Student: The target is a bacterial cupin domain-containing protein: MNTANLKDMVKGWFVGGFTPTAFSTQACEVAVKPYQAGDAEAAHYHKIATEVTLVLSGEVEMCGKTWGAGEIIVLEPGDITSFKALSDAVTVVVKVPGALNDKYLVEA

The starting nanobody, numbered sequentially along its chain, is: QVQLQESGGGLVQAGGSLRLSCAVSGISVSLLNVYWYRQAPGKQRELVAIIRRDGKLYYADSAKGRFTISRDNTKNTVYLQMDNLKPEDTAVYYCNAVSQFGEYWGQGTQVTVSS

Computed backbone of the complex, before any changes:
């Protein structure tokens, strides 16, 4: 049995081919991401991975729309999104497959 | 096996138009997400436009209203129509394609817009 703590992970990423990780794999990447209201991430896209985001709690803005608890957003390769927490929020993110260096910013 | 070949670059006066082509061989263009990038001297490469295999389009703010990305499955080619060109559009333009089998790049084509 191996154990880890989410607090020791970088930006909530706890499964994937990165370090630190609770379980190293290239099959997927998994995160639980806590946010404070006003936190934001720049517009980006992936070339390889499908990104599935569940809003576990709170409200967020993605793809020009507001999403609340229980809602799931699926972004395919070439879909563009930004992110903004409209409240304190928690998301769960799964990327399939796990592709390192697969995040591309829209603007420099 | 898979190859991308850009063409259509050149020198043009401000306000003019160019059409870039990205000819694809070795795979059907219908299986690809295709990206146009550009890179000016001393600047980072930036995204210009996307055409997804499902036909969904994206344009960067600098391209909206002036550039049109399109695909011709019969010619296996993606186009970037560039209208009302400005000196700021001067760059090497790159075609990039991604499939489930890999990522492919063209060699780039120079676009120079004179004032």

All structures and binding outcomes here are computed predictions, with no assay behind them.

Does Tyr35→His/Arg52→Asn/Tyr58→Leu/Asn96→Gln make the binder less effective?

Tutor: Yes, far less effective by prediction, and no reliable pose emerges. In the starting design, our baseline, Arg52 in CDR2 forms salt bridges with the target's Glu76 and Asp79, which neutral Asn cannot do. Tyr35, Tyr58 and Asn96 also touch the target, so no single swap can be blamed.

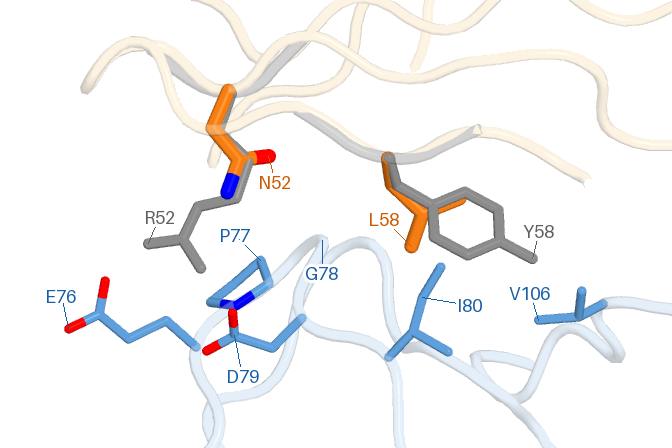
Arg52→Asn/Tyr58→Leu laid onto the baseline pose near target Glu76, Asp79 and Ile80, with old side chains gray, new ones orange and target residues blue. These views use one predicted model apiece and draw its polar contacts as dashes; a bond that most other predictions lack is treated as absent in the text.

Student: Does Tyr35→Trp/Arg52→Phe/Tyr58→Leu/Glu103→Asp hold onto the target as well as before?

Tutor: No, its predicted hold is much weaker, with no dependable pose. Tyr35 in CDR1 lies against the target's Tyr45 and Lys47, where Trp may be too bulky. Phe52 also gives up the charge that suited the target's acidic pair.

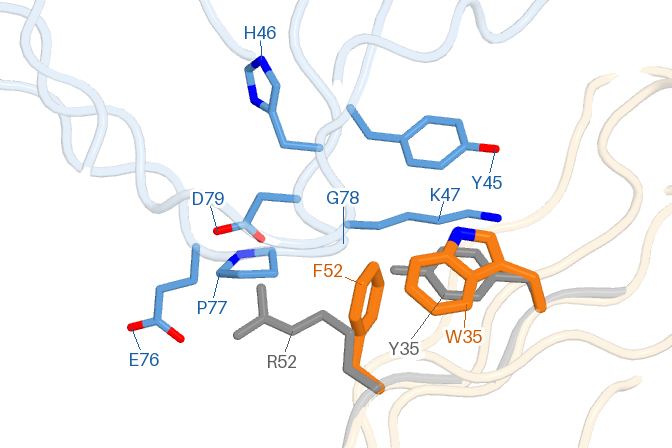
Arg52→Phe/Tyr35→Trp on the baseline pose, with target Tyr45, Lys47, Glu76 and Asp79.

Student: Say we engineer in Tyr58→Gln/Val98→Ala. Gain, loss or no real change?

Tutor: No real change is predicted, so the baseline stays. In CDR2, Tyr58 touches the target's Ile80 and Val106, while Gln keeps only Ile80. In CDR3, Ala98 meets the target's Lys47 just as Val did. The binder's Ile50 picks up target Tyr45 and Gly78, perhaps offsetting the lost ring.

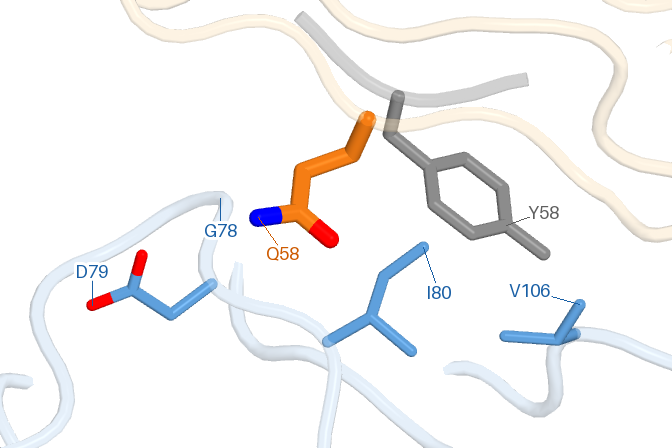
Tyr58→Gln beside target Ile80 and Val106.

Student: Should Arg52→Lys/Asn96→Asp go into affinity maturation?

Tutor: Yes, it is predicted to boost binding and becomes the baseline. Lys52 preserves both salt bridges to the target's Glu76 and Asp79. In CDR3, Asp96 turns a hydrogen bond with the target's Lys47 into a salt bridge. That added charge pairing could explain the gain, but the swaps are not tested separately.

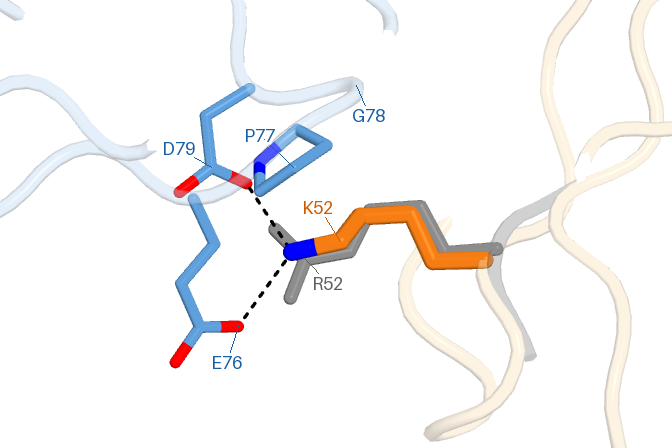
Arg52→Lys beside target Glu76, Gly78 and Asp79.

Student: How does Asn33→Gln/Tyr35→Gln/Ile50→Met/Lys52→Asn compare with the baseline in affinity?

Tutor: It falls far short in the prediction, and its placement is uncertain. In the baseline, CDR1's Asn33 hydrogen-bonds to the backbone of target Pro77, and CDR2's Ile50 rests on target Ile80. Both become longer and more flexible, while Tyr35's ring and Lys52's charge disappear. Any of these could matter.

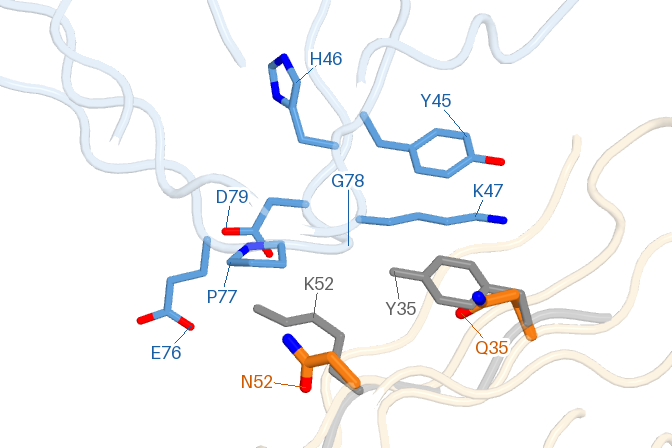
Tyr35→Gln/Lys52→Asn on the baseline pose, with target Tyr45, Lys47, Glu76 and Asp79.

Student: Does Tyr35→Phe/Glu103→Asp make the binder less effective?

Tutor: Yes, predicted binding drops. Phe35 keeps the target's Tyr45 and Lys47 but loses the contact Tyr35 makes with Gly78 in this baseline. Asp103 in CDR3 retains the salt bridge to target Lys47. The missing hydroxyl or the shorter acid may fit less well, though the contacts cannot say which.

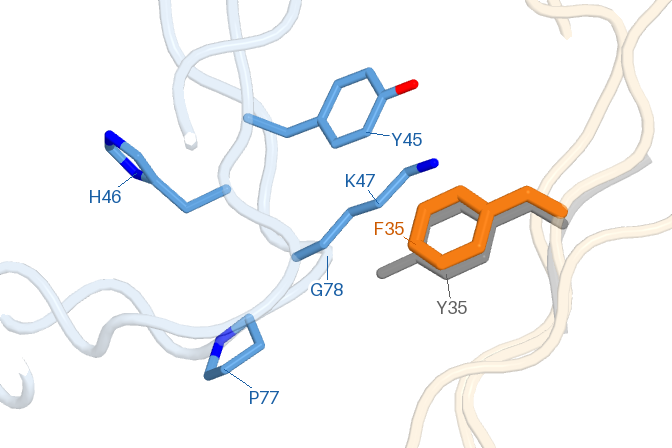
Tyr35→Phe beside target Tyr45, Lys47 and Gly78.

Student: Does Tyr35→His/Ile50→Arg hold on as well as the baseline?

Tutor: No, it is expected to hold far less well, and no trustworthy pose appears. His offers a smaller, more polar ring to the target's Tyr45 and Lys47. Arg puts a long, charged chain where Ile50 meets the target's hydrophobic Ile80. Both plausibly spoil close packing.

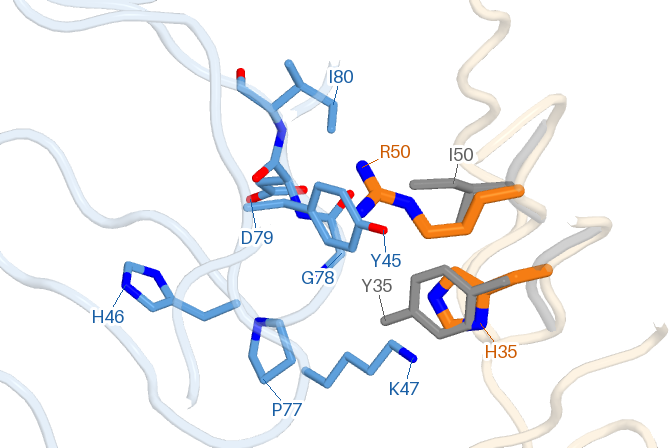
Tyr35→His/Ile50→Arg on the baseline pose, with target Tyr45, Lys47 and Ile80.

Student: Suppose we introduce Ile50→Pro/Asp54→Glu/Tyr58→Ser/Val98→Leu. Gain, loss or neither?

Tutor: A large predicted loss, without a settled pose. Ile50 and Tyr58 both cover the target's Ile80, so Pro and Ser probably leave it exposed, and Pro may distort the binder's strand. Glu54 keeps a negative charge where Asp54 sits near target Glu76, and Leu98 adds bulk where Val meets target Lys47.

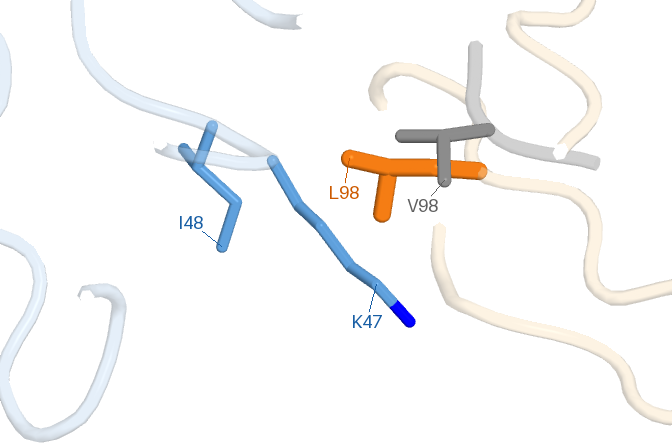
Val98→Leu beside target Lys47 and Ile48.

Student: Does Leu32→Tyr/Tyr58→Gln belong in affinity maturation?

Tutor: Yes, modelled binding improves, making this the new baseline. Gln58 gives up the target's Val106 but touches Asp79 and Ile80, hydrogen-bonding to Ile80's backbone. The binder's Ile50 also gains target Tyr45 and Gly78. Position 32 in CDR1 makes no steady contact either way. The new bond is a tempting explanation, but Gln58 brought no gain in its earlier pairing, so Tyr32 may help indirectly.

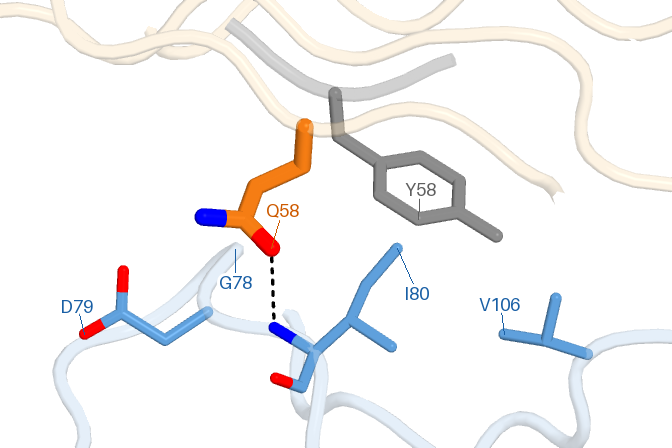
Tyr58→Gln beside target Asp79, Ile80 and Val106.

Student: Where does Asn33→Lys/Ile50→Met/Val98→Pro/Glu103→Leu stand against the baseline?

Tutor: Far below it in predicted affinity, with no credible pose. Leu103 cannot form Glu's salt bridge with the target's Lys47, and Pro98 may reshape the binder loop beside it. Asn33's backbone bond and Ile50's packing are also at risk, so the cause remains unresolved.

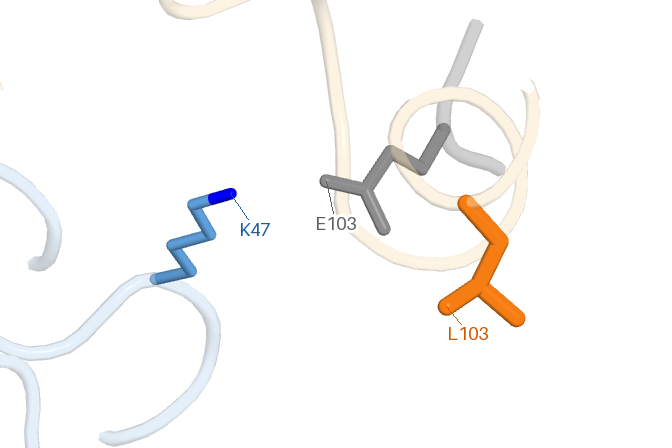
Glu103→Leu on the baseline pose, with target Lys47.

Student: Does Gln58→Asn/Tyr59→Phe/Asp96→Asn/Val98→Ala make the binder less effective?

Tutor: No, it is predicted to be more effective, and all four swaps carry forward. The shorter Asn58 still touches the target's Ile80 but hydrogen-bonds to Gly78's backbone instead. CDR2's Phe59, like Tyr, only grazes target Ile80, and Ala98 keeps target Lys47. Asn96 returns from a salt bridge to a hydrogen bond with Lys47, so that charge appears dispensable. The contacts do not reveal which swap drives the gain.

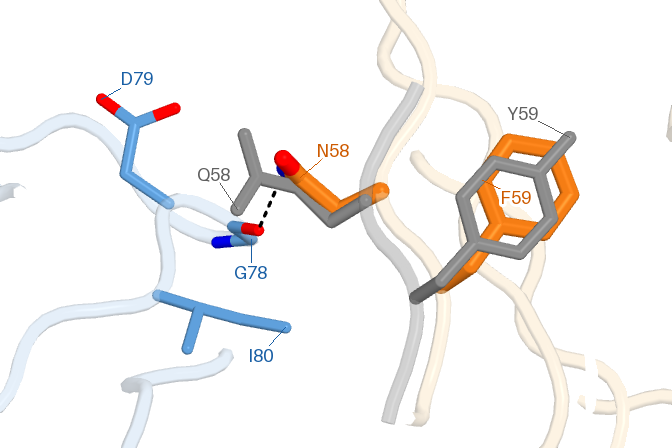
Gln58→Asn/Tyr59→Phe beside target Gly78, Asp79 and Ile80.

Student: Does Asn58→Tyr/Ala98→Val/Ser99→Asp/Gln100→Pro keep as good a hold on the target?

Tutor: No, the computed hold is far weaker. Tyr58 touches the target's Ile80 but lacks the bond to Gly78, and the binder's Ile50 loses target Tyr45 and Ile80. Val98 adds a contact with target Ile48, which CDR3's Asp99 and Pro100 only brush. Earlier baselines tolerated Tyr58 and Val98, so the swaps at 99 and 100 may contribute by altering the loop.

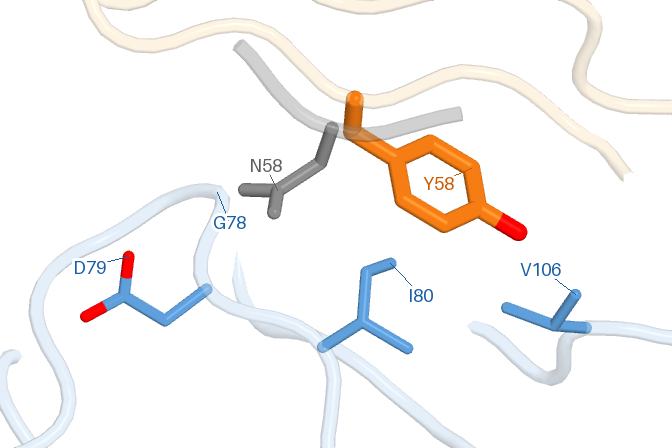
Asn58→Tyr beside target Gly78 and Ile80.

Student: Say we build in Asn33→Ser/Ile50→Val/Asn96→Arg/Ser99→Asp. Gain, loss or no real change?

Tutor: A heavy predicted loss, with the pose left undetermined. Arg96 brings a positive charge to where Asn hydrogen-bonds with the target's Lys47, which would likely repel it. Shorter Ser33 may miss the backbone of target Pro77, and Val50 offers less surface to target Tyr45, Gly78 and Ile80.

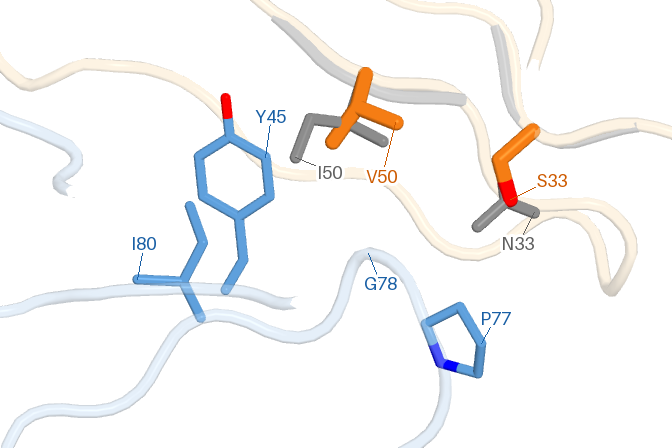
Ile50→Val/Asn33→Ser on the baseline pose, with target Tyr45, Pro77, Gly78 and Ile80.

Student: Should Tyr35→Ser/Ile50→Val/Asn96→Gln/Ala98→Val go into affinity maturation?

Tutor: No, it is predicted to undermine binding severely and yields no convincing pose. Tyr35 and Ile50 both lean on the target's Tyr45, so shrinking them together may leave a gap. Gln96 and Val98 meanwhile lengthen or enlarge two side chains that meet target Lys47.

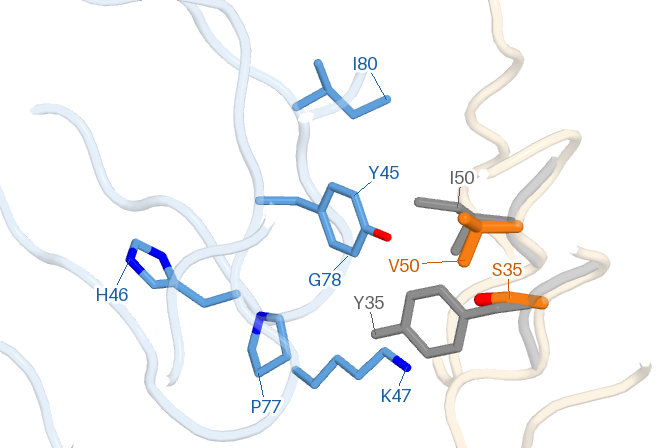
Tyr35→Ser/Ile50→Val on the baseline pose, with target Tyr45, Lys47 and Ile80.

Student: How does Lys52→Asn/Asn96→Asp compare with the baseline?

Tutor: Its predicted affinity falls short. Asn52 trades salt bridges with the target's Glu76 and Asp79 for a hydrogen bond to Pro77's backbone. Asp96 regains its salt bridge with target Lys47, and the binder's Lys56 pairs with target Asp79, but these do not make up the difference. Since Asp96 featured in an earlier gain, losing Lys52 is the likelier cause.

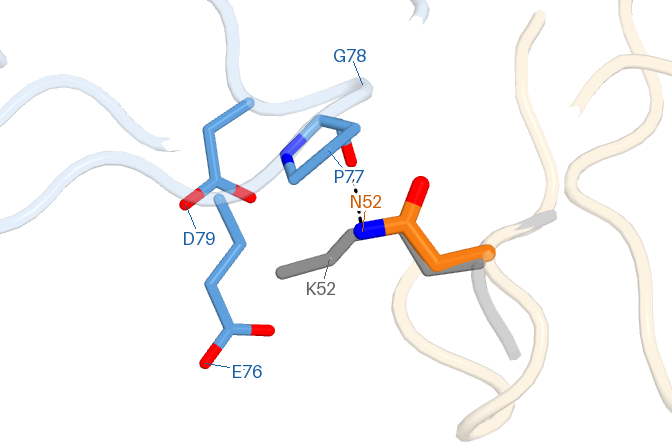
Lys52→Asn beside target Glu76, Pro77 and Asp79.

Student: Does Asn33→Gln/Tyr35→Arg/Asn96→Asp/Glu103→Ala make the binder less effective?

Tutor: Yes, much less in the prediction, and no firm pose forms. Arg35 replaces a ring lying on the target's Lys47 with a like charge, while Ala103 removes a salt bridge to that same lysine. Asp96 could supply another, but apparently cannot rescue the combination.

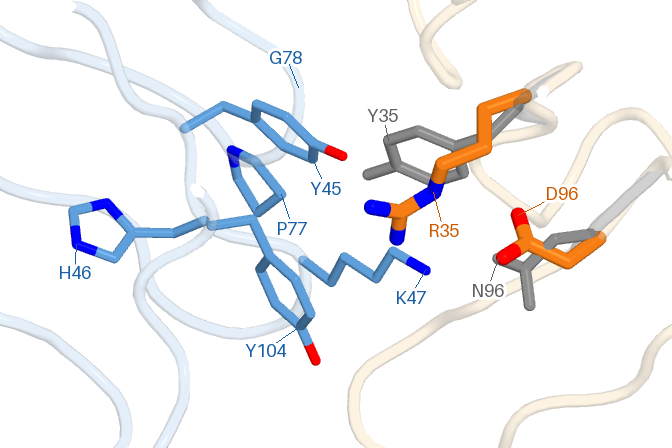
Tyr35→Arg/Asn96→Asp on the baseline pose, with target Tyr45, Lys47 and Tyr104.

Student: Which design comes out best overall?

Tutor: The one from round eleven, carrying Leu32→Tyr/Arg52→Lys/Tyr58→Asn/Tyr59→Phe/Val98→Ala. It is predicted to bind far better than the start, with a confidently modelled interface: QVQLQESGGGLVQAGGSLRLSCAVSGISVSLYNVYWYRQAPGKQRELVAIIKRDGKLNFADSAKGRFTISRDNTKNTVYLQMDNLKPEDTAVYYCNAASQFGEYWGQGTQVTVSS

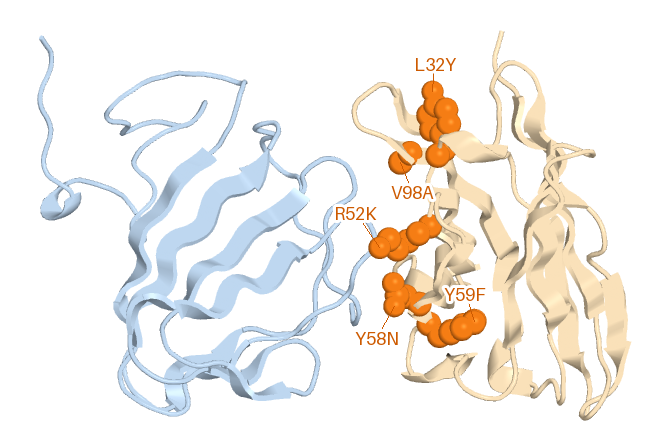
The whole final complex, with the target pale blue, the binder pale orange and side chains that differ from the start as orange spheres.

Student: So what does this target want from a binder?

Tutor: The predictions favor a binder that grips two loop patches. Around the target's Tyr45 and Lys47, they favor aromatic Tyr35, acidic Glu103, Asn or Asp at 96, and a small residue at 98. The binder's framework Tyr37 hydrogen-bonds to both target residues and its Leu47 rests on Tyr45, though neither is varied.

Along the target's Glu76 to Ile80, they favor a positive Lys or Arg at 52, hydrophobic Ile50, and amides that reach the target backbone, Asn33 and Asn58.

They disfavor removing the charge at 52, placing positive groups beside target Lys47, and replacing Asn33, Tyr35, Ile50 or Glu103. Every variant that alters one of those four fares worse, but always with other swaps alongside, so each position's individual importance remains an inference.